Student: The target is prevent-host-death protein from Curtobacterium: MTRRDGKPLVLTTKERSDDDEAVLDIAAQLIAAVTVNEHLPLHDRLAIPYPWLKMLSRADQQQFAREIVDVARGSFSLRQPRRLLLEMQAWRNSAEAIAAGWETTEPELLDEPVVVEKP

The starting nanobody, numbered sequentially, is: QVQLQESGGGLVQAGDSLRLSCTTSGSTSSIRKVGWFRQAPGEEREFGASITRDGGTNYADSVKGRFTISRDNAKNTVYLQMNSLKAEDTAVYYCAAEAKLRPNSPTYLFYWGQGTQVTVSS

A model of the two together, with the target as the first chain:
């Protein structure tokens, strides 16, 4: 299929074109992660293209893996693929903040005492 | 979502003081912690100070004793008071917030402001 043999052209902004490419790149990486290296947990597979994930806690890495696939499915089903880009950026922002010295965990405050009842 | 707007940056002399403001808007009830980072030219962004919803504060060693973070919940505003400024404090200062991804999510994600320039001349 040639690029200019009778096909209509689309005029768009550079920002929109760059975002579309970023979404495609993310989608390709997610497909690769879920289909290749199935011996590794998904969060470890995702850390190959996104090494910044290793700055997050293990719990957050696992949560990212669960949520990013669901966000991708929902975003494409609604034909709103920029939602995937925005969520990926928010996760990356969190990794960047940790690398820059941010402490993300607050002290646990609300443990209730265990009540031992006697017959 | 959460939106952050910094103000109060500018050019000052070494030894001067300057107060930065960060006003939060949008889903502000989901915010757990607000803070300030800075990025000097050619360097990586670094943590400066943070304040939790309950008023707990944390400071990087490089600014302890000179910078004070505070908050006014009625105005949804967090302040960074910077005293005894030095040339090495020259940077873009970014407000940042940590807010829940979803109401039931255990995960907090990070939102950056646009930054405000602080320049300290010798």

Tutor: All structures and binding effects here are predicted from modelled interfaces, not measured.

Student: The first variant changes the binder's threonine 52 to histidine and phenylalanine 110 to methionine. Thr52 in CDR2 grazes the target's Glu106, while Phe110 in CDR3 lies against its Asn93, Ser94, Ala97 and Trp102. Does binding likely improve, suffer or hold?

Tutor: It likely improves, and this becomes the parent sequence. His52 only brushes target Glu108. Met110 keeps the same neighbours, though its backbone loses a hydrogen bond to Asn93. Flexible methionine may fit better, but neither mutation can be credited alone.

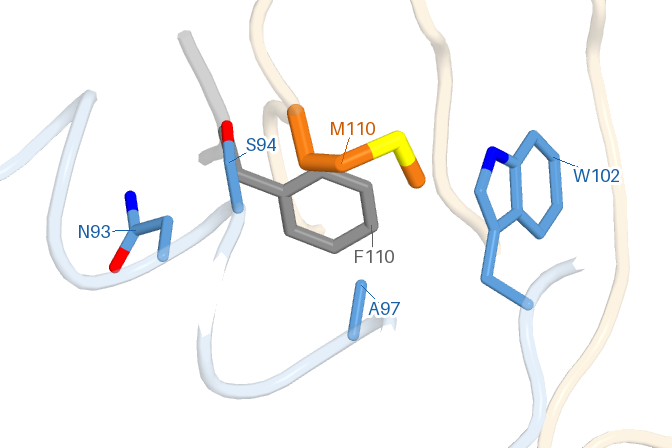
Phenylalanine 110 to methionine beside Asn93, Ser94, Ala97 and Trp102, with the old side chain gray, the new orange and the target blue. These views use one predicted model apiece and draw its polar contacts as dashes; only those that persist from model to model count as bonds in the text.

Student: Arg102 in CDR3 forms salt bridges with the target's Glu67 and Glu87. Briefly, arginine 102 to histidine and binding?

Tutor: Little predicted effect, so the parent stays. His102 hardly reaches Glu87, while binder Met110 regains the Asn93 bond. The salt bridges seem replaceable.

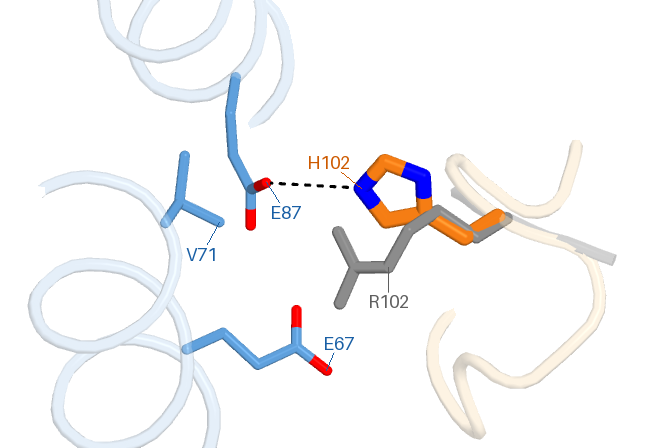
Arginine 102 to histidine, with target Glu67 and Glu87.

Student: In CDR1, Arg32 skims the target's Thr105 and Glu108, and Gly35 its Trp102. Are arginine 32 to tyrosine and glycine 35 to leucine predicted to make a weaker binder?

Tutor: Yes, far weaker in prediction, with no reliable pose. Position 35 may lack room for a side chain, though tyrosine could contribute.

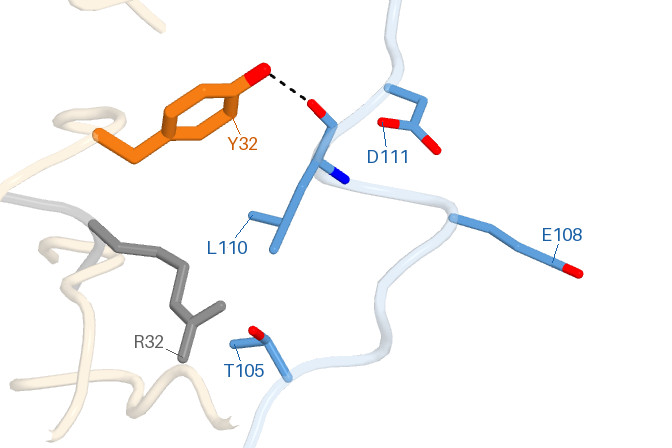
Arginine 32 to tyrosine, with target Thr105 and Glu108.

Student: Does arginine 32 to lysine, at that same light contact, compromise recognition?

Tutor: No, predicted recognition is about the same. Lys32 grazes target Glu106 and preserves the positive charge near this acidic stretch.

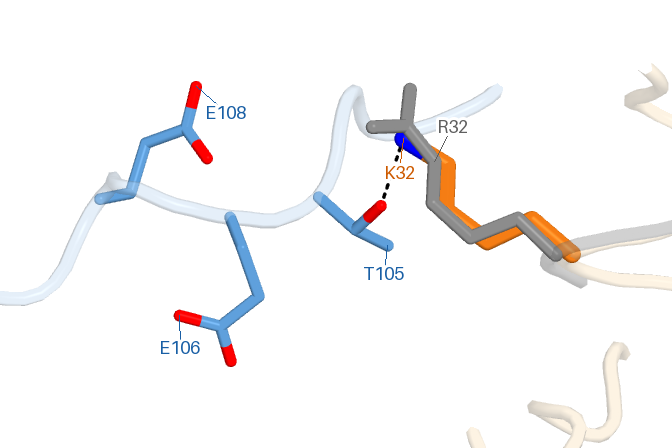
Arginine 32 to lysine, with target Thr105, Glu106 and Glu108.

Student: Ser50 in CDR2 rests on the target's Trp102. Should serine 50 to alanine be avoided?

Tutor: Not necessarily; it's predicted to be neutral, and the parent stays. Alanine touches the same ring, so the hydroxyl seems unnecessary.

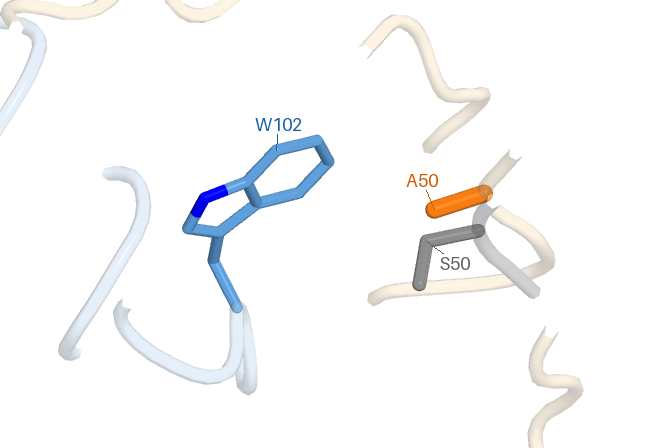
Serine 50 to alanine, with target Trp102.

Student: Thr107 in CDR3 contacts the target's Trp91. Would threonine 107 to serine be expected to raise or lower binding?

Tutor: Raise it, most likely, and it joins the parent sequence. Ser107 still meets Trp91, binder Pro106 gains target Gln63, and Met110 recovers its Asn93 bond. Dropping a methyl group may let the loop settle closer.

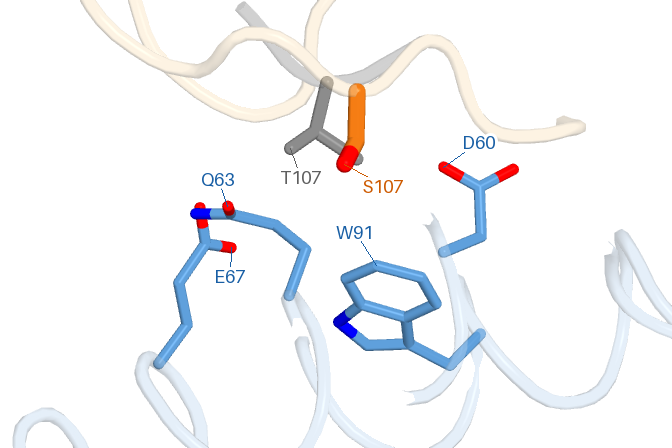
Threonine 107 to serine, with target Gln63 and Trp91.

Student: Leu109 in CDR3 sits against the target's Ala90 and Trp91. Estimate the effect of leucine 109 to phenylalanine.

Tutor: It likely impairs binding. Phe109 reaches both residues, but the pose shifts, suggesting the ring fits this helix less well than leucine.

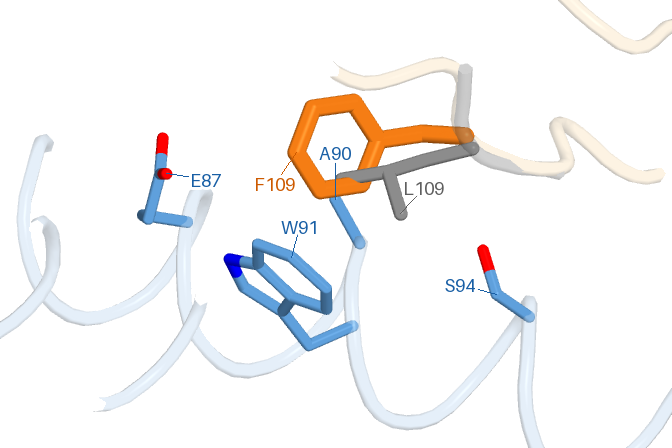
Leucine 109 to phenylalanine, with target Ala90 and Trp91 and the old binder laid onto the new pose.

Student: Ser107 and Leu109 share the target's Trp91. What about serine 107 to glutamine with leucine 109 to isoleucine?

Tutor: Predicted binding falls. Gln107 adds a hydrogen bond to target Asp60, but Ile109 loses Trp91, and the gains at binder Pro106 and Met110 disappear. The new bond apparently cannot offset the poorer fit.

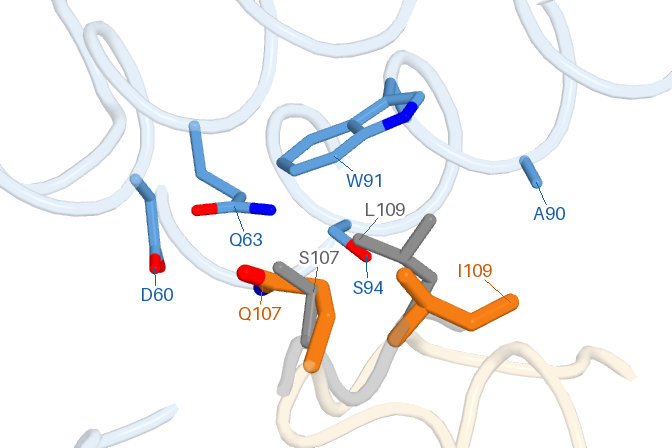
Serine 107 to glutamine and leucine 109 to isoleucine, with target Asp60, Ala90 and Trp91.

Student: Gly35 and Ser50 both border the target's Trp102. Are glycine 35 to proline and serine 50 to asparagine expected to weaken the binder?

Tutor: Yes, greatly, the predictions say. The nanobody docks differently, and neither residue keeps a stable contact. Proline may distort the strand, or asparagine may crowd the tryptophan.

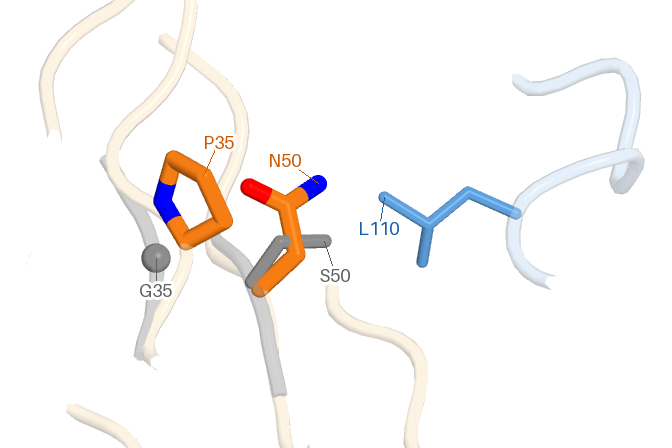
Glycine 35 to proline and serine 50 to asparagine, with target Leu110 and the old binder laid onto the new pose.

Student: Do glycine 35 to glutamine, by the target's Trp102, and serine 107 to glutamine, on its Trp91, compromise recognition?

Tutor: Yes, predicted recognition suffers severely, and no convincing pose emerges. Gln107 appeared earlier in a variant that still docked, which casts suspicion on position 35.

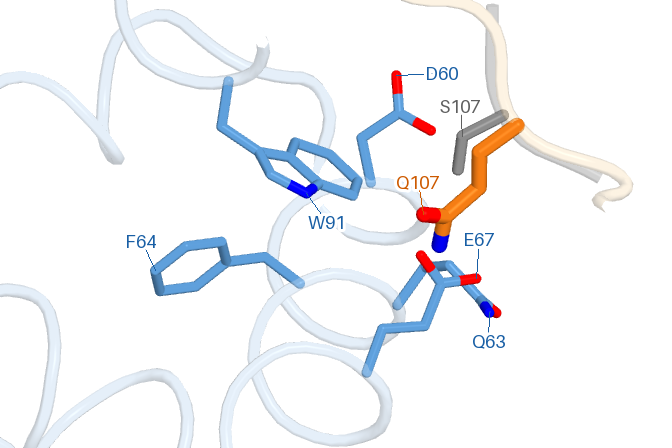
Serine 107 to glutamine laid onto the parent's pose, with target Asp60, Gln63 and Trp91.

Student: Arg32 now leans on the target's Thr105, with Gly35 still near Trp102. Should arginine 32 to glycine with glycine 35 to threonine be avoided?

Tutor: Yes, predicted binding drops sharply, leaving no trustworthy pose. Losing arginine and crowding position 35 could both matter.

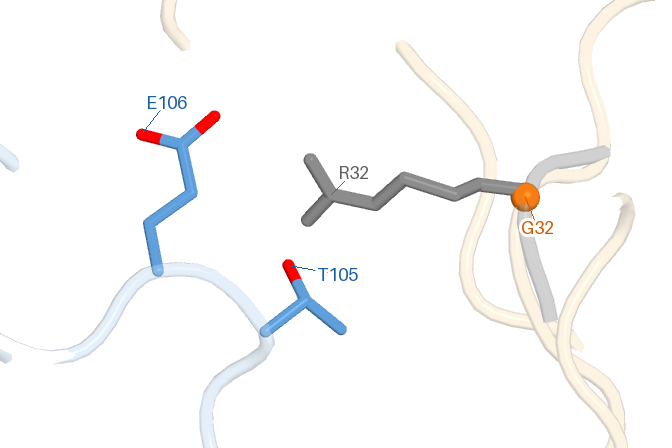
Arginine 32 to glycine laid onto the parent's pose, with target Thr105 and Glu106.

Student: Leu101 in CDR3 touches the target's Glu87. Would leucine 101 to arginine, plus glycine 35 to valine beside its Trp102, be predicted to raise or lower binding?

Tutor: Lower it greatly, most likely. Arginine might seem suited to a glutamate, but without a dependable pose, and with Gly35 also replaced, its own effect is unknown.

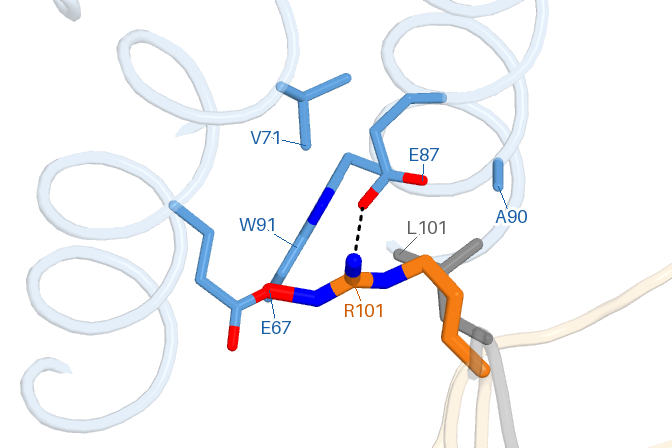
Leucine 101 to arginine, with target Glu67, Glu87 and Trp91.

Student: Arg102 pairs with the target's Glu67 and Glu87, and Ser107 meets its Trp91. Estimate arginine 102 to glycine with serine 107 to threonine.

Tutor: It likely impairs binding. Gly102 makes no lasting contact, and binder Pro106 loses target Gln63, although Tyr111 gains Ala90. Undoing the helpful serine may explain some of the loss.

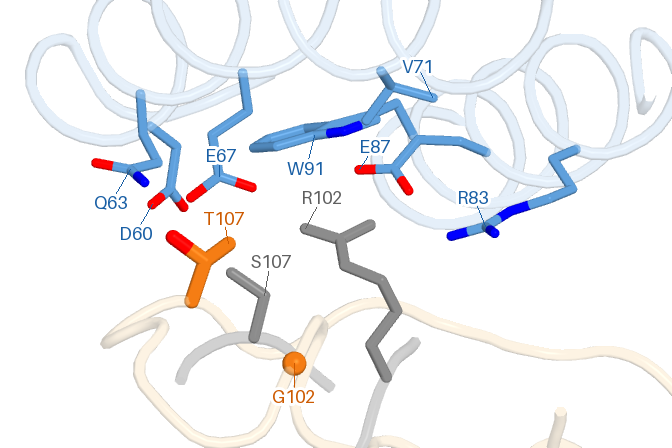
Arginine 102 to glycine and serine 107 to threonine, with target Glu67, Glu87 and Trp91.

Student: And serine 107 to threonine with leucine 109 to lysine, both on the target's Trp91?

Tutor: Predicted binding is impaired. Thr107 trades Trp91 for target Gln63, while Lys109 keeps Ala90 and Trp91. A charge probably suits that nonpolar patch poorly, though threonine may share the blame.

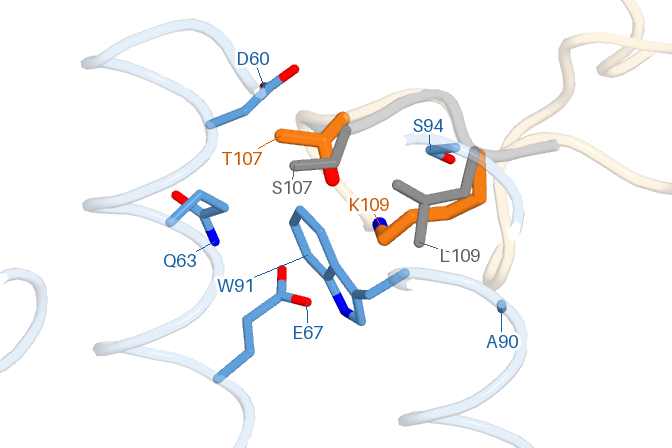
Serine 107 to threonine and leucine 109 to lysine, with target Gln63, Ala90 and Trp91.

Student: Is arginine 32 to threonine, against the target's Thr105, expected to make a weaker binder?

Tutor: Yes, it's predicted to be weaker. Thr32 scarcely reaches Thr105. Since lysine was tolerated, length or positive charge probably helps here.

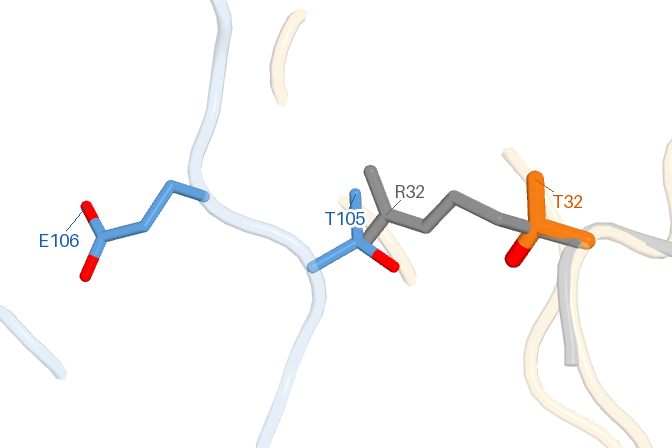
Arginine 32 to threonine, with target Thr105 and Glu106.

Student: Do glycine 35 to asparagine, near the target's Trp102, and leucine 109 to tyrosine, on its Ala90 and Trp91, compromise recognition?

Tutor: Yes, badly in prediction, with no credible pose. The similar Phe109 cost less, so replacing Gly35 is again the likelier cause.

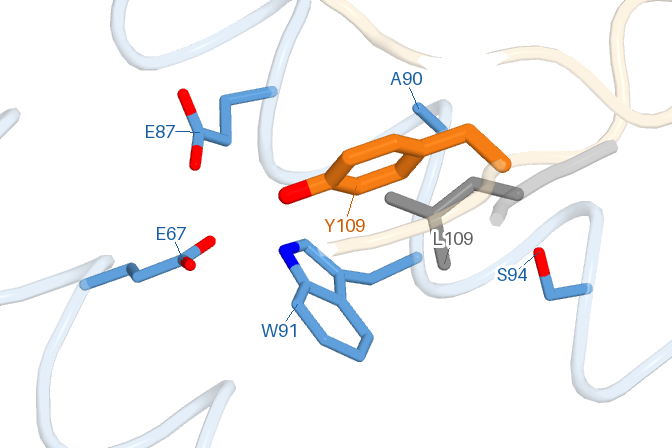
Leucine 109 to tyrosine laid onto the parent's pose, with target Ala90 and Trp91.

Student: Lys33 in CDR1 lies on the target's Trp102 and hydrogen-bonds to its Glu103 backbone; Leu101 touches its Glu87. Should lysine 33 to arginine with leucine 101 to glutamine be avoided?

Tutor: Not necessarily; the pair is predicted to be neutral, so the parent stays. Arg33 keeps Trp102 and swaps the backbone bond for a salt bridge to target Glu106, while Gln101 hydrogen-bonds to Glu87. These exposed polar contacts may gain little over bonding with water.

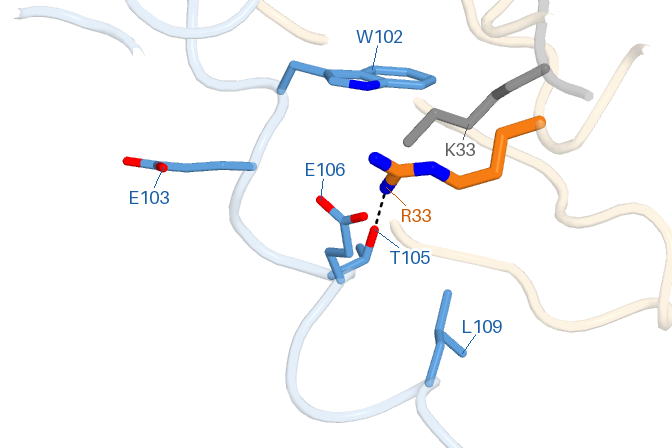
Lysine 33 to arginine, with target Trp102, Glu103 and Glu106.

Student: Would lysine 33 to arginine, again at the target's Trp102 and Glu103, be expected to raise or lower binding alongside arginine 102 to phenylalanine, at its Glu67 and Glu87?

Tutor: Raise it, most likely, and both are kept. Arg33 preserves lysine's contacts, while Phe102 gives up the salt bridges and lies against target Arg83. Binder Leu101 gains target Leu86, Tyr111 gains Ala90, and Pro106 moves from Gln63 to Glu67. Broader packing may be the reason, though neither mutation is isolated.

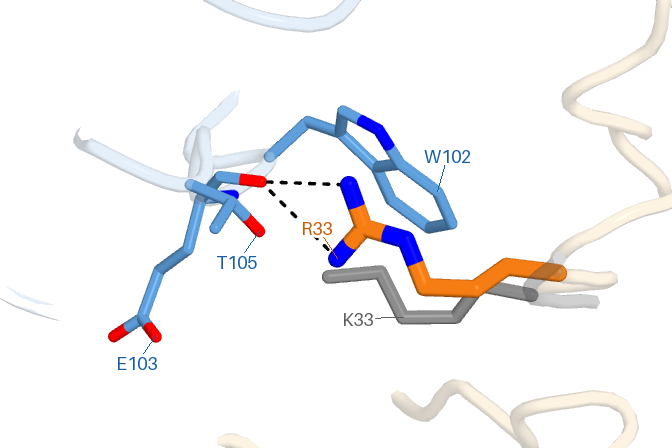
Lysine 33 to arginine, with target Trp102, Glu103 and Thr105.

Student: Which design is best overall?

Tutor: That one, carrying Arg33, His52, Phe102, Ser107 and Met110. It has a confidently modelled interface and is predicted to bind far better than the start: QVQLQESGGGLVQAGDSLRLSCTTSGSTSSIRRVGWFRQAPGEEREFGASIHRDGGTNYADSVKGRFTISRDNAKNTVYLQMNSLKAEDTAVYYCAAEAKLFPNSPSYLMYWGQGTQVTVSS

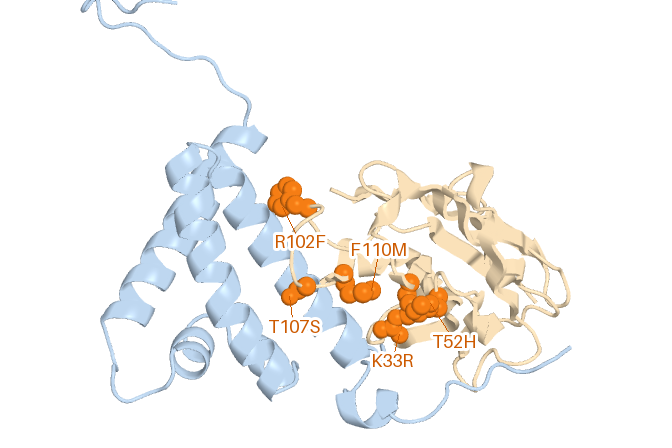
The final complex, with the target pale blue, the binder pale orange and the changed side chains as orange spheres.

Student: What does this target want from a binder?

Tutor: The predictions favor enclosing its Trp102 with binder Phe37, Phe47, Glu98, Met110, a long basic residue at 33 and a small one at 50. Along the target helix from Arg83 to Ala100, they favor largely nonpolar packing from Leu101, Phe102, Leu109, Met110, Tyr111 and Trp112, with a small serine at 107. Position 32 does best long and positive, while salt bridges at 102 are optional.

They disfavor threonine at 32 or 107 and phenylalanine at 109. Above all, they favor keeping Gly35: every variant replacing it fares far worse, although each also carries a second mutation.